Antibody Fv variants against a helix-turn-helix DNA binding domain protein

The target is a helix-turn-helix DNA binding domain protein, or possibly one domain of it. The site is mostly helical, with two loop residues, and mixes aromatic, charged and small side chains.

Target sequence: MTIIDRMIANRQKRAATTAELDAELASLVYEAMTVHGITWHDIGRALKLSKQRVYQLRAAGDPNRQ

Starting antibody Fv: VH: QVQLQQSGPRLVRPSQTLSLTCAISGDSITSAGMAWSWIRQSPSRGLEWLGRTLFASQWINDYAVSVKSRITVNPDTSRNQFTLQLNSVTPEDTALYYCARADQELFVFDIWGQGTLVTVSS VL: QSALTQPASVSGSPGQSITISCTGTSSNIGDDNTVSWYQQHPDKAPKVLLYEVSKRASGVSSRFSGSKSGNTASLTISGLQAEDQADYHCSSYITNGRFVFGGGTKLTVL

Predicted complex (target, then binder):
Amino acid sequence: MTIIDRMIANRQKRAATTAELDAELASLVYEAMTVHGITWHDIGRALKLSKQRVYQLRAAGDPNRQ
Amino acid sequence: QVQLQQSGPRLVRPSQTLSLTCAISGDSITSAGMAWSWIRQSPSRGLEWLGRTLFASQWINDYAVSVKSRITVNPDTSRNQFTLQLNSVTPEDTALYYCARADQELFVFDIWGQGTLVTVSS
Amino acid sequence: QSALTQPASVSGSPGQSITISCTGTSSNIGDDNTVSWYQQHPDKAPKVLLYEVSKRASGVSSRFSGSKSGNTASLTISGLQAEDQADYHCSSYITNGRFVFGGGTKLTVL
């Protein structure tokens, strides 16, 4: 394994970790709204996100989205 | 069409509990995205939000700080209604009481009950 | 004391335009707070006019419009009519399901 191969592996690991964190955030937004009754406005204020973005995350986090 | 019908006594003695009921027709108390609220109105304070209940995977209650120690809002799914209980009332609690449905996306009270004037007096 | 300040009364003549103000602080009428407006005729429950600052509820005349600048929301009624004589209330969503209201404004149509 070359040093370049190790650099490529590091970049791939970062991309995978980012995708996992994005999915976790979406799942947390879904849970916050559907289980805990937290409003999009309170989430948007905390995360500095628009109404539209919060609802996009909620939709992405819905386990029955298919 | 959605309607809210209020009932309850109009005269309550100081130190007693004020109890009001709001019956819902045309909607379910478990409707997603809706909160079931109590608001009162007096000449000195205008409209004042008191609290609400809403159903998400469980019943979620929130109350105004000014009354939090004395208030309970209870849902009743079998009768499709919700109640206000306000303990240890004083003449300061004399007001016109409304129930209202709040839209949790738009943050607006879009359906109101007819109002119940409650007098707290000896 | 009301969390939001409205003038106690305003007046206008039929056909004129009037504006009712609703002033708070950055914590209750700031950039990210949403404001709604209610019309209340004598002995009646409030009825929603506007939500999200400027959006009209279903069935509400385009004579009603809303705006927000700084910590002040405004309701404007154009083409004033006798039936517009009522009390007007503003409200803002704060957090955790909590709302605050203005003290109300009595509109008299002369």
């Amino acid at each position: 394994m070359t040093i370049i191969d190790r650099m490529i592996a590091n970049r791939q690991k970062r991309a995978a970790t980012t995708a996992e964190l994005d999915a976790e955030l979406a799942s947390l937004v879904y849970e916050a709204m559907t289980v805990h009754g937290i409003t999009w406005h309170d989430i948007g204020r905390a995360l500095k996100l628009s109404k539209q973005r919060v609802y996009q995350l909620r939709a992405a986090g819905d386990p029955n989205r298919q | 069409q959605v309607q809210l019908q209020q009932s309850g006594p109009r005269l309550v003695r100081p130190s007693q509990t004020l109890s009001l009921t709001c019956a819902i027709s045309g909607d379910s108390i478990t409707s997603a995205g809706m909160a079931w609220s109590w608001i009162r109105q007096s000449p000195s304070r205008g409209l004042e939000w008191l609290g609400r209940t809403l159903f998400a995977s469980q019943w979620i209650n929130d109350y105004a700080v000014s009354v939090k120690s004395r208030i309970t809002v209870n849902p009743d799914t079998s009768r499709n209604q919700f109640t206000l209980q306000l303990n240890s009332v004083t003449p300061e609690d004399t007001a016109l009481y409304y129930c209202a449905r709040a839209d949790q996306e738009l943050f607006v009270f879009d359906i109101w009950g007819q109002g119940t004037l409650v007098t707290v007096s000896s | 004391q009301s969390a939001l300040t409205q003038p106690a009364s305003v007046s206008g003549s039929p056909g004129q335009s009037i504006t009712i103000s609703c002033t708070g602080t950055s914590s209750n009428i700031g950039d990210d707070n949403t404001v709604s407006w209610y019309q209340q005729h004598p002995d009646k429950a409030p009825k929603v006019l506007l939500y999200e600052v400027s959006k009209r509820a279903s069935g509400v005349s385009s004579r009603f419009s809303g705006s927000k600048s700084g910590n002040t929301a405004s309701l404007t009624i154009s083409g004033l009519q006798a039936e517009d004589q009522a009390d007007y209330h503003c409200s803002s969503y704060i957090t955790n399901g909590r709302f605050v209201f203005g003290g109300g404004t009595k509109l008299t149509v002369l």

Every structure and binding outcome here comes from prediction, and none has been measured. Numbering is sequential along each chain and follows no antibody scheme. Binder residues are marked heavy-chain or light-chain. Each design is made from, and compared with, the best one so far, called the working design.

Design 1. Heavy-chain p.Glu105Gln + light-chain p.Asp32Tyr replaces two acids. Heavy-chain Glu105, in CDR-H3, forms a salt bridge with target Lys51, rests against target Lys51 and Tyr55, and makes a backbone hydrogen bond to target Trp40. Light-chain Asp32, in CDR-L1, has a salt bridge with target Arg45 and a backbone hydrogen bond to target His41. The pair is predicted to weaken binding greatly, so the starting Fv remains the working design. No reliable complex emerges. Lost charge pairing may contribute, but the two effects cannot be separated.

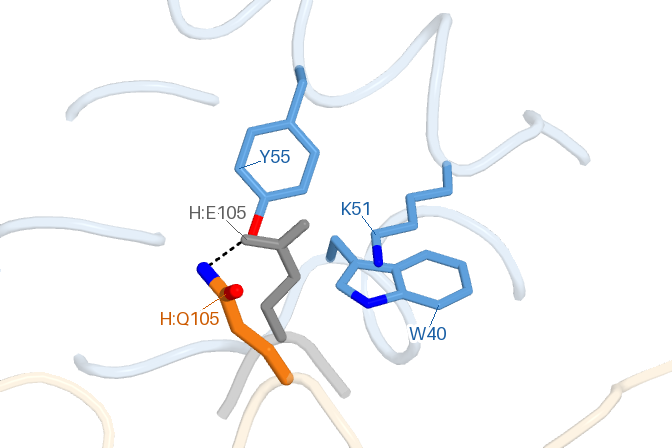
Heavy-chain p.Glu105Gln beside target Trp40, Lys51 and Tyr55, with the old side chain in gray, the new one in orange and target residues in blue. Here and below, any dashes link polar atoms that lie close in one sampled model; only those that persist from model to model count as bonds in the text.

Design 2. In light-chain p.Asn33Tyr + p.Ile94Leu, the original CDR-L1 asparagine only grazes target His41 and Arg45, while the CDR-L3 isoleucine makes a backbone hydrogen bond to that arginine. The combination is computed to be unfavorable and is dropped. Its contacts are uncertain. Either a bulky ring or altered branching could disturb the loops near target Arg45.

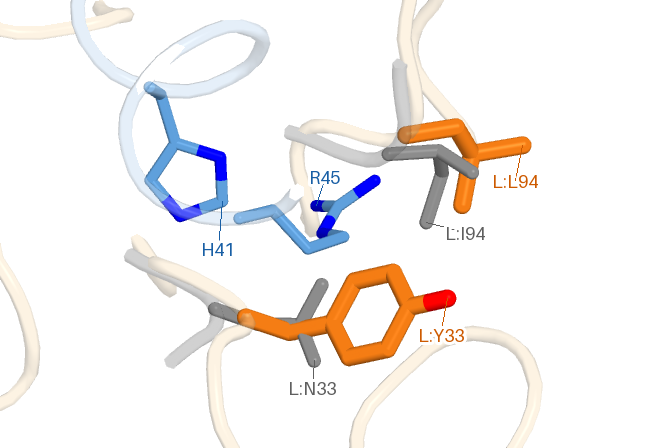
Light-chain p.Asn33Tyr + p.Ile94Leu with target His41 and Arg45.

Design 3. Heavy-chain p.Ser57Ile enlarges a CDR-H2 serine that lies against target Val35. It is predicted to impair binding severely and is not kept. The Fv cannot be placed with confidence. Although isoleucine is ordinarily a good partner for valine, there may be too little room for a branched side chain, or the serine hydroxyl may matter.

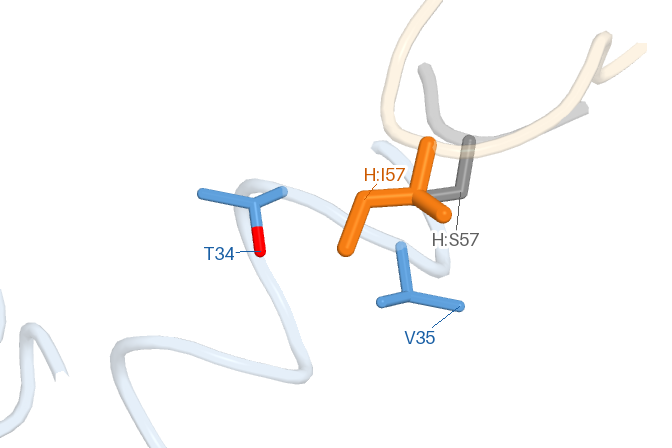
Heavy-chain p.Ser57Ile next to target Thr34 and Val35.

Design 4. Heavy-chain p.Glu105Tyr puts an aromatic ring in place of the glutamate that contacts target Trp40, Lys51 and Tyr55. The replacement is computed to be strongly unfavorable, and the glutamate stays. No dependable pose shows where the ring goes. Any stacking with target Tyr55 presumably fails to make up for the salt bridge to target Lys51.

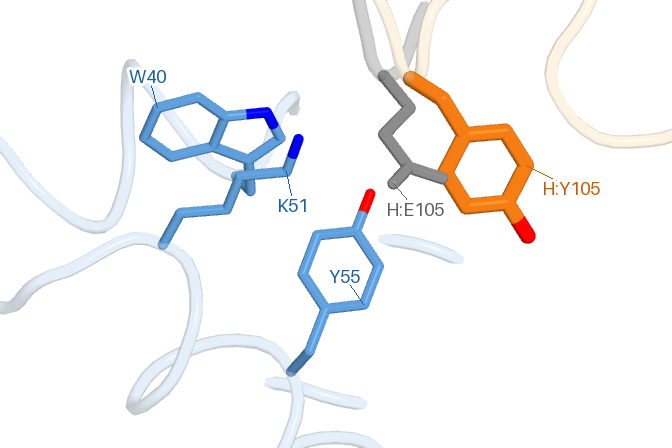
Heavy-chain p.Glu105Tyr laid onto the working design's pose, with target Trp40, Lys51 and Tyr55.

Design 5. Heavy-chain p.Ala56Val + light-chain p.Tyr93Arg alters CDR-H2 and CDR-L3. The alanine touches target Val35; the tyrosine hydrogen-bonds to target Thr39 and Asp42 and leans on target His41 and Asp42. This design is predicted to weaken binding sharply and is set aside. Its binding geometry is unresolved. Arginine could in principle pair with target Asp42 but probably cannot reproduce the fit of a rigid ring tipped with a hydroxyl. The valine may also contribute.

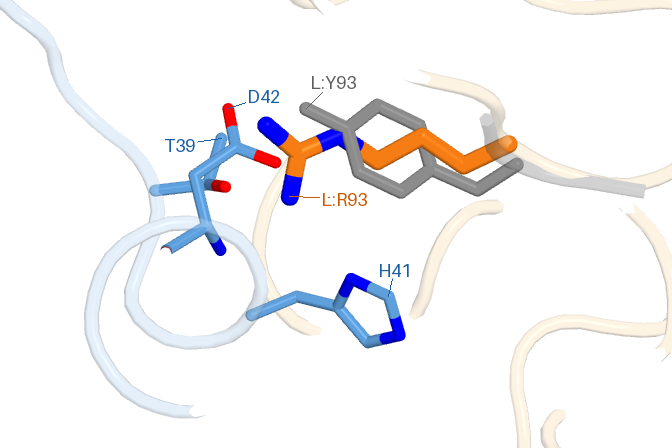
Light-chain p.Tyr93Arg overlaid on the working design's pose, with target Thr39, His41 and Asp42.

Design 6. Heavy-chain p.Ser57Ala + p.Phe107Arg changes the serine beside target Val35 and the CDR-H3 phenylalanine that sits against target Thr39, Trp40 and His41. The result is computed to be highly unfavorable, and neither replacement is retained. There is no trustworthy model of the new interface. Exchanging a well-packed ring for a flexible, charged chain is a plausible cause, though loss of the serine hydroxyl cannot be excluded.

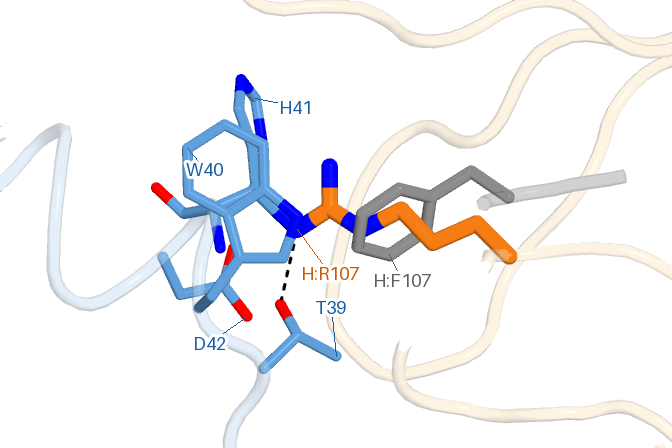
Heavy-chain p.Phe107Arg among target Thr39, Trp40, His41 and Asp42.

Design 7. Heavy-chain p.Ile60Leu + p.Phe107Tyr makes two conservative replacements. The CDR-H2 isoleucine contacts target His36, and the phenylalanine contacts target Thr39, Trp40 and His41. The pair is predicted to impair binding greatly, leaving the working design unchanged. No clear pose is found. Both side chains stay similar in size, which suggests that at least one position is sensitive to exact shape or polarity.

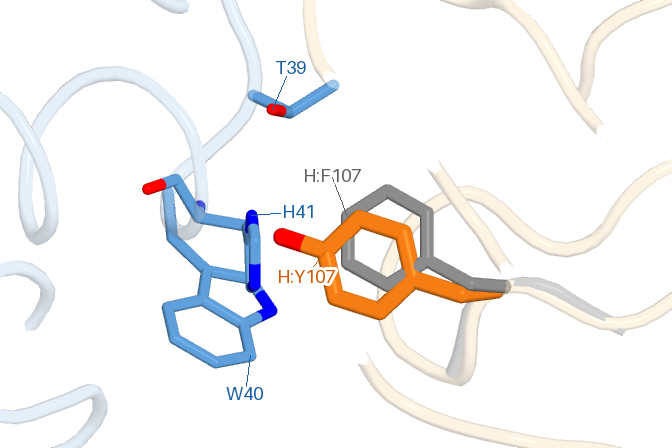
Heavy-chain p.Phe107Tyr placed on the working design's pose, near target Thr39, Trp40 and His41.

Design 8. Light-chain p.Ile94Gly removes the side chain from a residue whose backbone hydrogen-bonds to target Arg45. It is predicted to weaken binding, so isoleucine stays. The complex is too uncertain to show whether that bond survives. Glycine retains the necessary backbone atoms, but its flexibility may loosen CDR-L3.

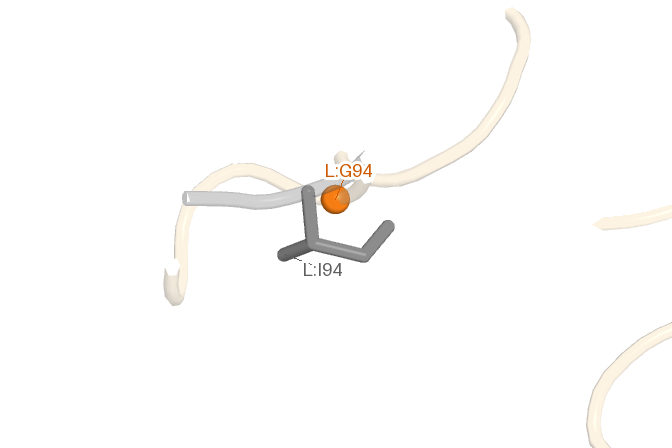
Light-chain p.Ile94Gly, with no target residue close enough to be drawn.

Design 9. With heavy-chain p.Glu105Ser, a short polar residue replaces the glutamate that pairs with target Lys51 and lies along target Tyr55. This is computed to be very unfavorable and is discarded. New contacts cannot be assigned, but serine lacks the charge for a salt bridge and probably the reach for the same packing.

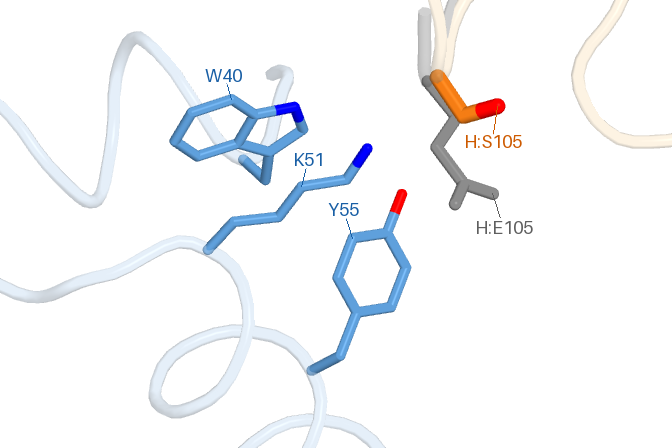
Heavy-chain p.Glu105Ser with target Trp40, Lys51 and Tyr55.

Design 10. Heavy-chain p.Phe107Tyr, now alone, adds a hydroxyl to the ring facing target Thr39, Trp40 and His41. That addition is predicted to impair binding severely, and phenylalanine is retained. The prediction settles on no convincing arrangement; the hydroxyl may clash or be buried without a partner. This replacement could by itself account for design 7, so the effect of heavy-chain p.Ile60Leu remains unknown.

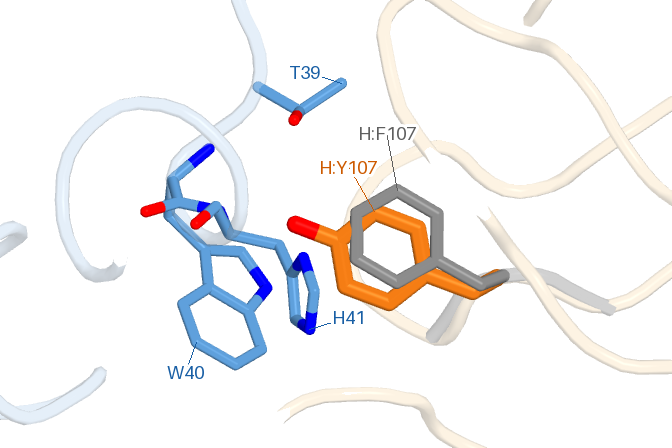
Heavy-chain p.Phe107Tyr superposed on the working design's pose, with target Thr39, Trp40 and His41.

Design 11. Heavy-chain p.Leu54Tyr + light-chain p.Thr95Ser changes a CDR-H2 leucine that just brushes target Gly37 and a CDR-L3 threonine that hydrogen-bonds to target Asp42. The design is computed to be strongly unfavorable and goes no further. Its pose is unreliable. Since serine keeps a hydroxyl, crowding of the target loop by tyrosine is a reasonable guess, but neither replacement is tested alone.

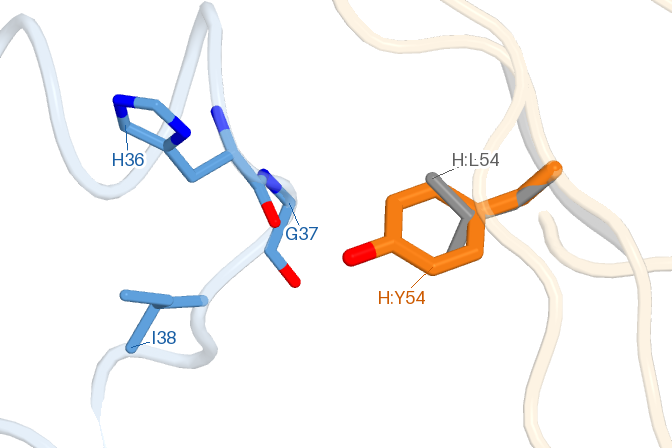
Heavy-chain p.Leu54Tyr laid onto the working design's pose, beside target His36, Gly37 and Ile38.

Design 12. Heavy-chain p.Ser57Leu + light-chain p.Glu52Trp introduces two larger, hydrophobic side chains. The serine touches target Val35, and the CDR-L2 glutamate forms a second salt bridge with target Lys51. The combination is predicted to weaken binding greatly and is not adopted. With no firm structure to inspect, crowding near target Val35 and the lost charge both remain possible causes.

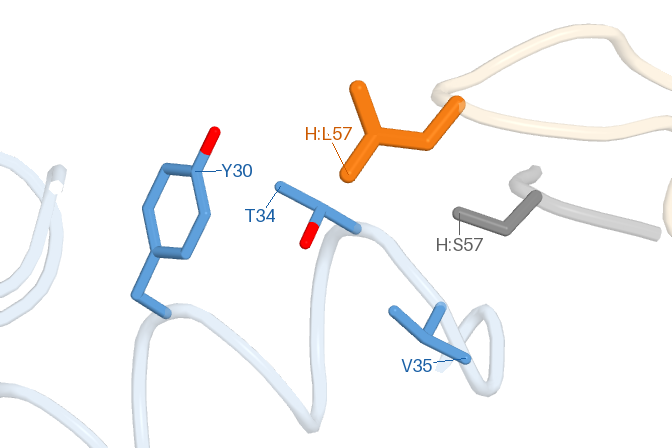
Heavy-chain p.Ser57Leu with target Tyr30, Thr34 and Val35.

Design 13. Light-chain p.Glu52Asn + p.Thr95Ala takes away the acid paired with target Lys51 and the threonine bonded to target Asp42. It is predicted to impair binding by a wide margin, and the working design stands. The interface cannot be modelled confidently. Neither replacement adds bulk, so lost polar interactions seem likelier than a clash.

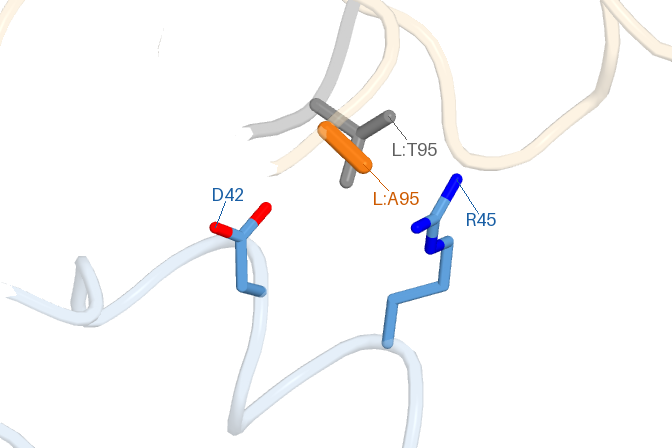
Light-chain p.Thr95Ala near target Asp42 and Arg45.

Design 14. Heavy-chain p.Glu105Arg reverses the charge of the residue that bridges to target Lys51 and also contacts target Trp40 and Tyr55. The reversal is computed to be unfavorable and is not carried forward. No secure pose results. Loss of the salt bridge fits every replacement tried here, but the contacts do not explain why arginine costs less than serine or tyrosine.

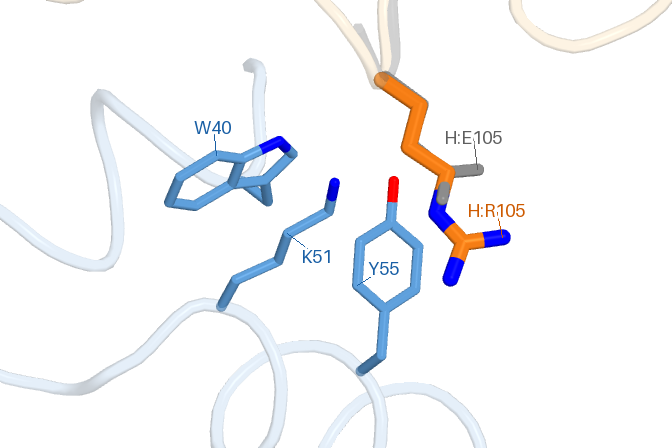
Heavy-chain p.Glu105Arg with target Trp40, Lys51 and Tyr55.

Design 15. Heavy-chain p.Ala56Val + light-chain p.Glu52Arg enlarges the alanine against target Val35 and reverses the charge of the other glutamate paired with target Lys51. The pair is predicted to weaken binding sharply and is dropped. Where the Fv would sit is unclear. Arginine may repel the lysine, and valine may crowd the target helix, but their shares are unknown.

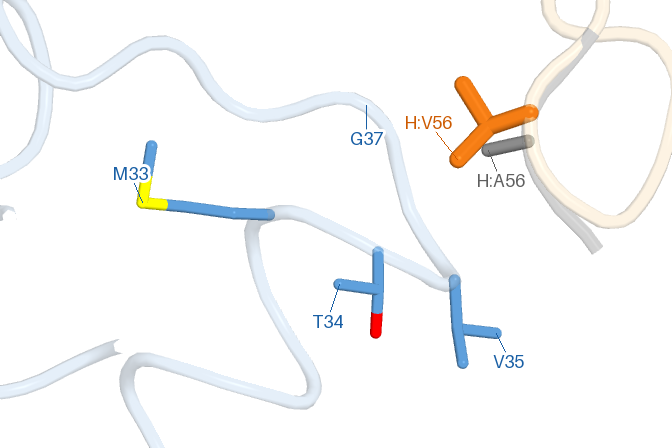
Heavy-chain p.Ala56Val beside target Met33, Thr34, Val35 and Gly37.

Design 16. Light-chain p.Asp32Ser + p.Thr95Asp removes an acid from CDR-L1 and adds one to CDR-L3. The original aspartate has a salt bridge with target Arg45 and a backbone hydrogen bond to target His41; the threonine hydrogen-bonds to target Asp42. This design is predicted to improve binding greatly and becomes the working design. Light-chain Ser32 hydrogen-bonds to and rests against target His41, while light-chain Asp95 only skims target Asp42. Elsewhere, heavy-chain Ser57 gains a hydrogen bond to the backbone of target Thr34, and light-chain Tyr93 gains packing against target Thr39. The Fv may be seating itself better, enough to outweigh the lost interactions, but neither replacement can be credited alone.

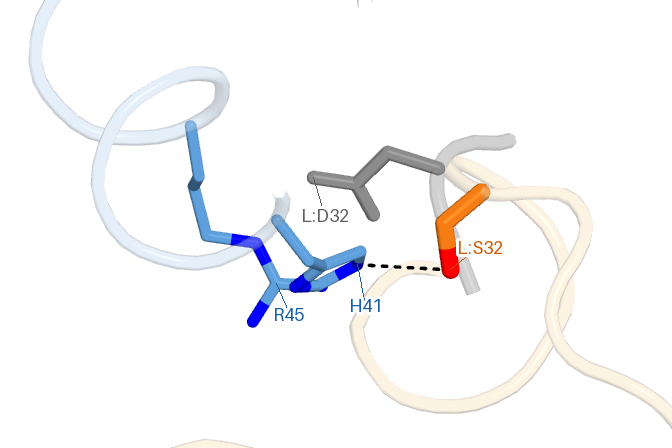
Light-chain p.Asp32Ser with target His41 and Arg45.

Design 17. Heavy-chain p.Gln58Tyr replaces a CDR-H2 glutamine in marginal contact with target Val35 and His36. It is predicted to strengthen binding and joins the working design. The tyrosine lies against target His36 and hydrogen-bonds to it. Heavy-chain Ser57 trades its bond to target Thr34 for two to the backbone of target Val35, and light-chain Ser32 loses its packing against target His41 but keeps the hydrogen bond. Tyrosine probably suits histidine because it offers both a flat surface and a polar partner.

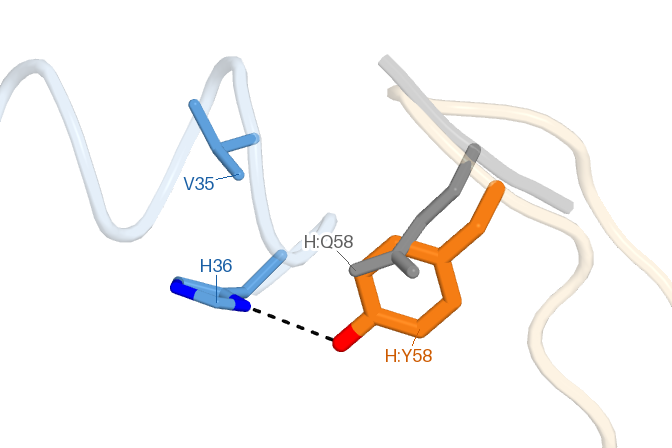
Heavy-chain p.Gln58Tyr with target Val35 and His36.

Design 17 is the best overall, carrying heavy-chain p.Gln58Tyr + light-chain p.Asp32Ser + light-chain p.Thr95Asp. This set is predicted to improve binding greatly over the starting Fv, and its interface is modelled with moderate confidence.

Final Fv: VH: QVQLQQSGPRLVRPSQTLSLTCAISGDSITSAGMAWSWIRQSPSRGLEWLGRTLFASYWINDYAVSVKSRITVNPDTSRNQFTLQLNSVTPEDTALYYCARADQELFVFDIWGQGTLVTVSS VL: QSALTQPASVSGSPGQSITISCTGTSSNIGDSNTVSWYQQHPDKAPKVLLYEVSKRASGVSSRFSGSKSGNTASLTISGLQAEDQADYHCSSYIDNGRFVFGGGTKLTVL

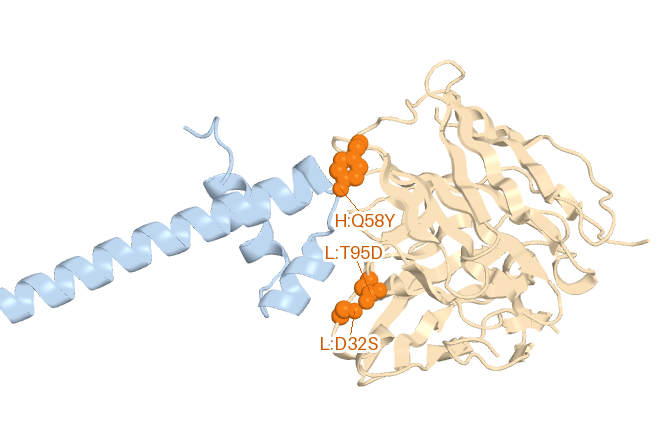
The whole final complex, with the target in pale blue, the binder in pale orange and side chains that differ from the start as orange spheres.

Against this target, the predictions favor acids facing target Lys51: glutamate at heavy-chain position 105 and, on evidence from paired replacements only, at light-chain position 52. They favor aromatic rings along target Thr39 to Asp42, with phenylalanine at heavy-chain 107 and probably tyrosine at light-chain 93. Near target Val35 and His36, they favor a small, hydrogen-bonding serine at heavy-chain 57 and tyrosine at heavy-chain 58, with heavy-chain Ile60 adding packing. Light-chain Ser32 and Asp95 are preferred as a pair, so the starting salt bridge to target Arg45 appears dispensable.

The predictions argue against removing or reversing the charges facing target Lys51, adding even a hydroxyl to heavy-chain Phe107, placing a bulky hydrophobic residue at heavy-chain 57, or reducing light-chain Ile94 to glycine.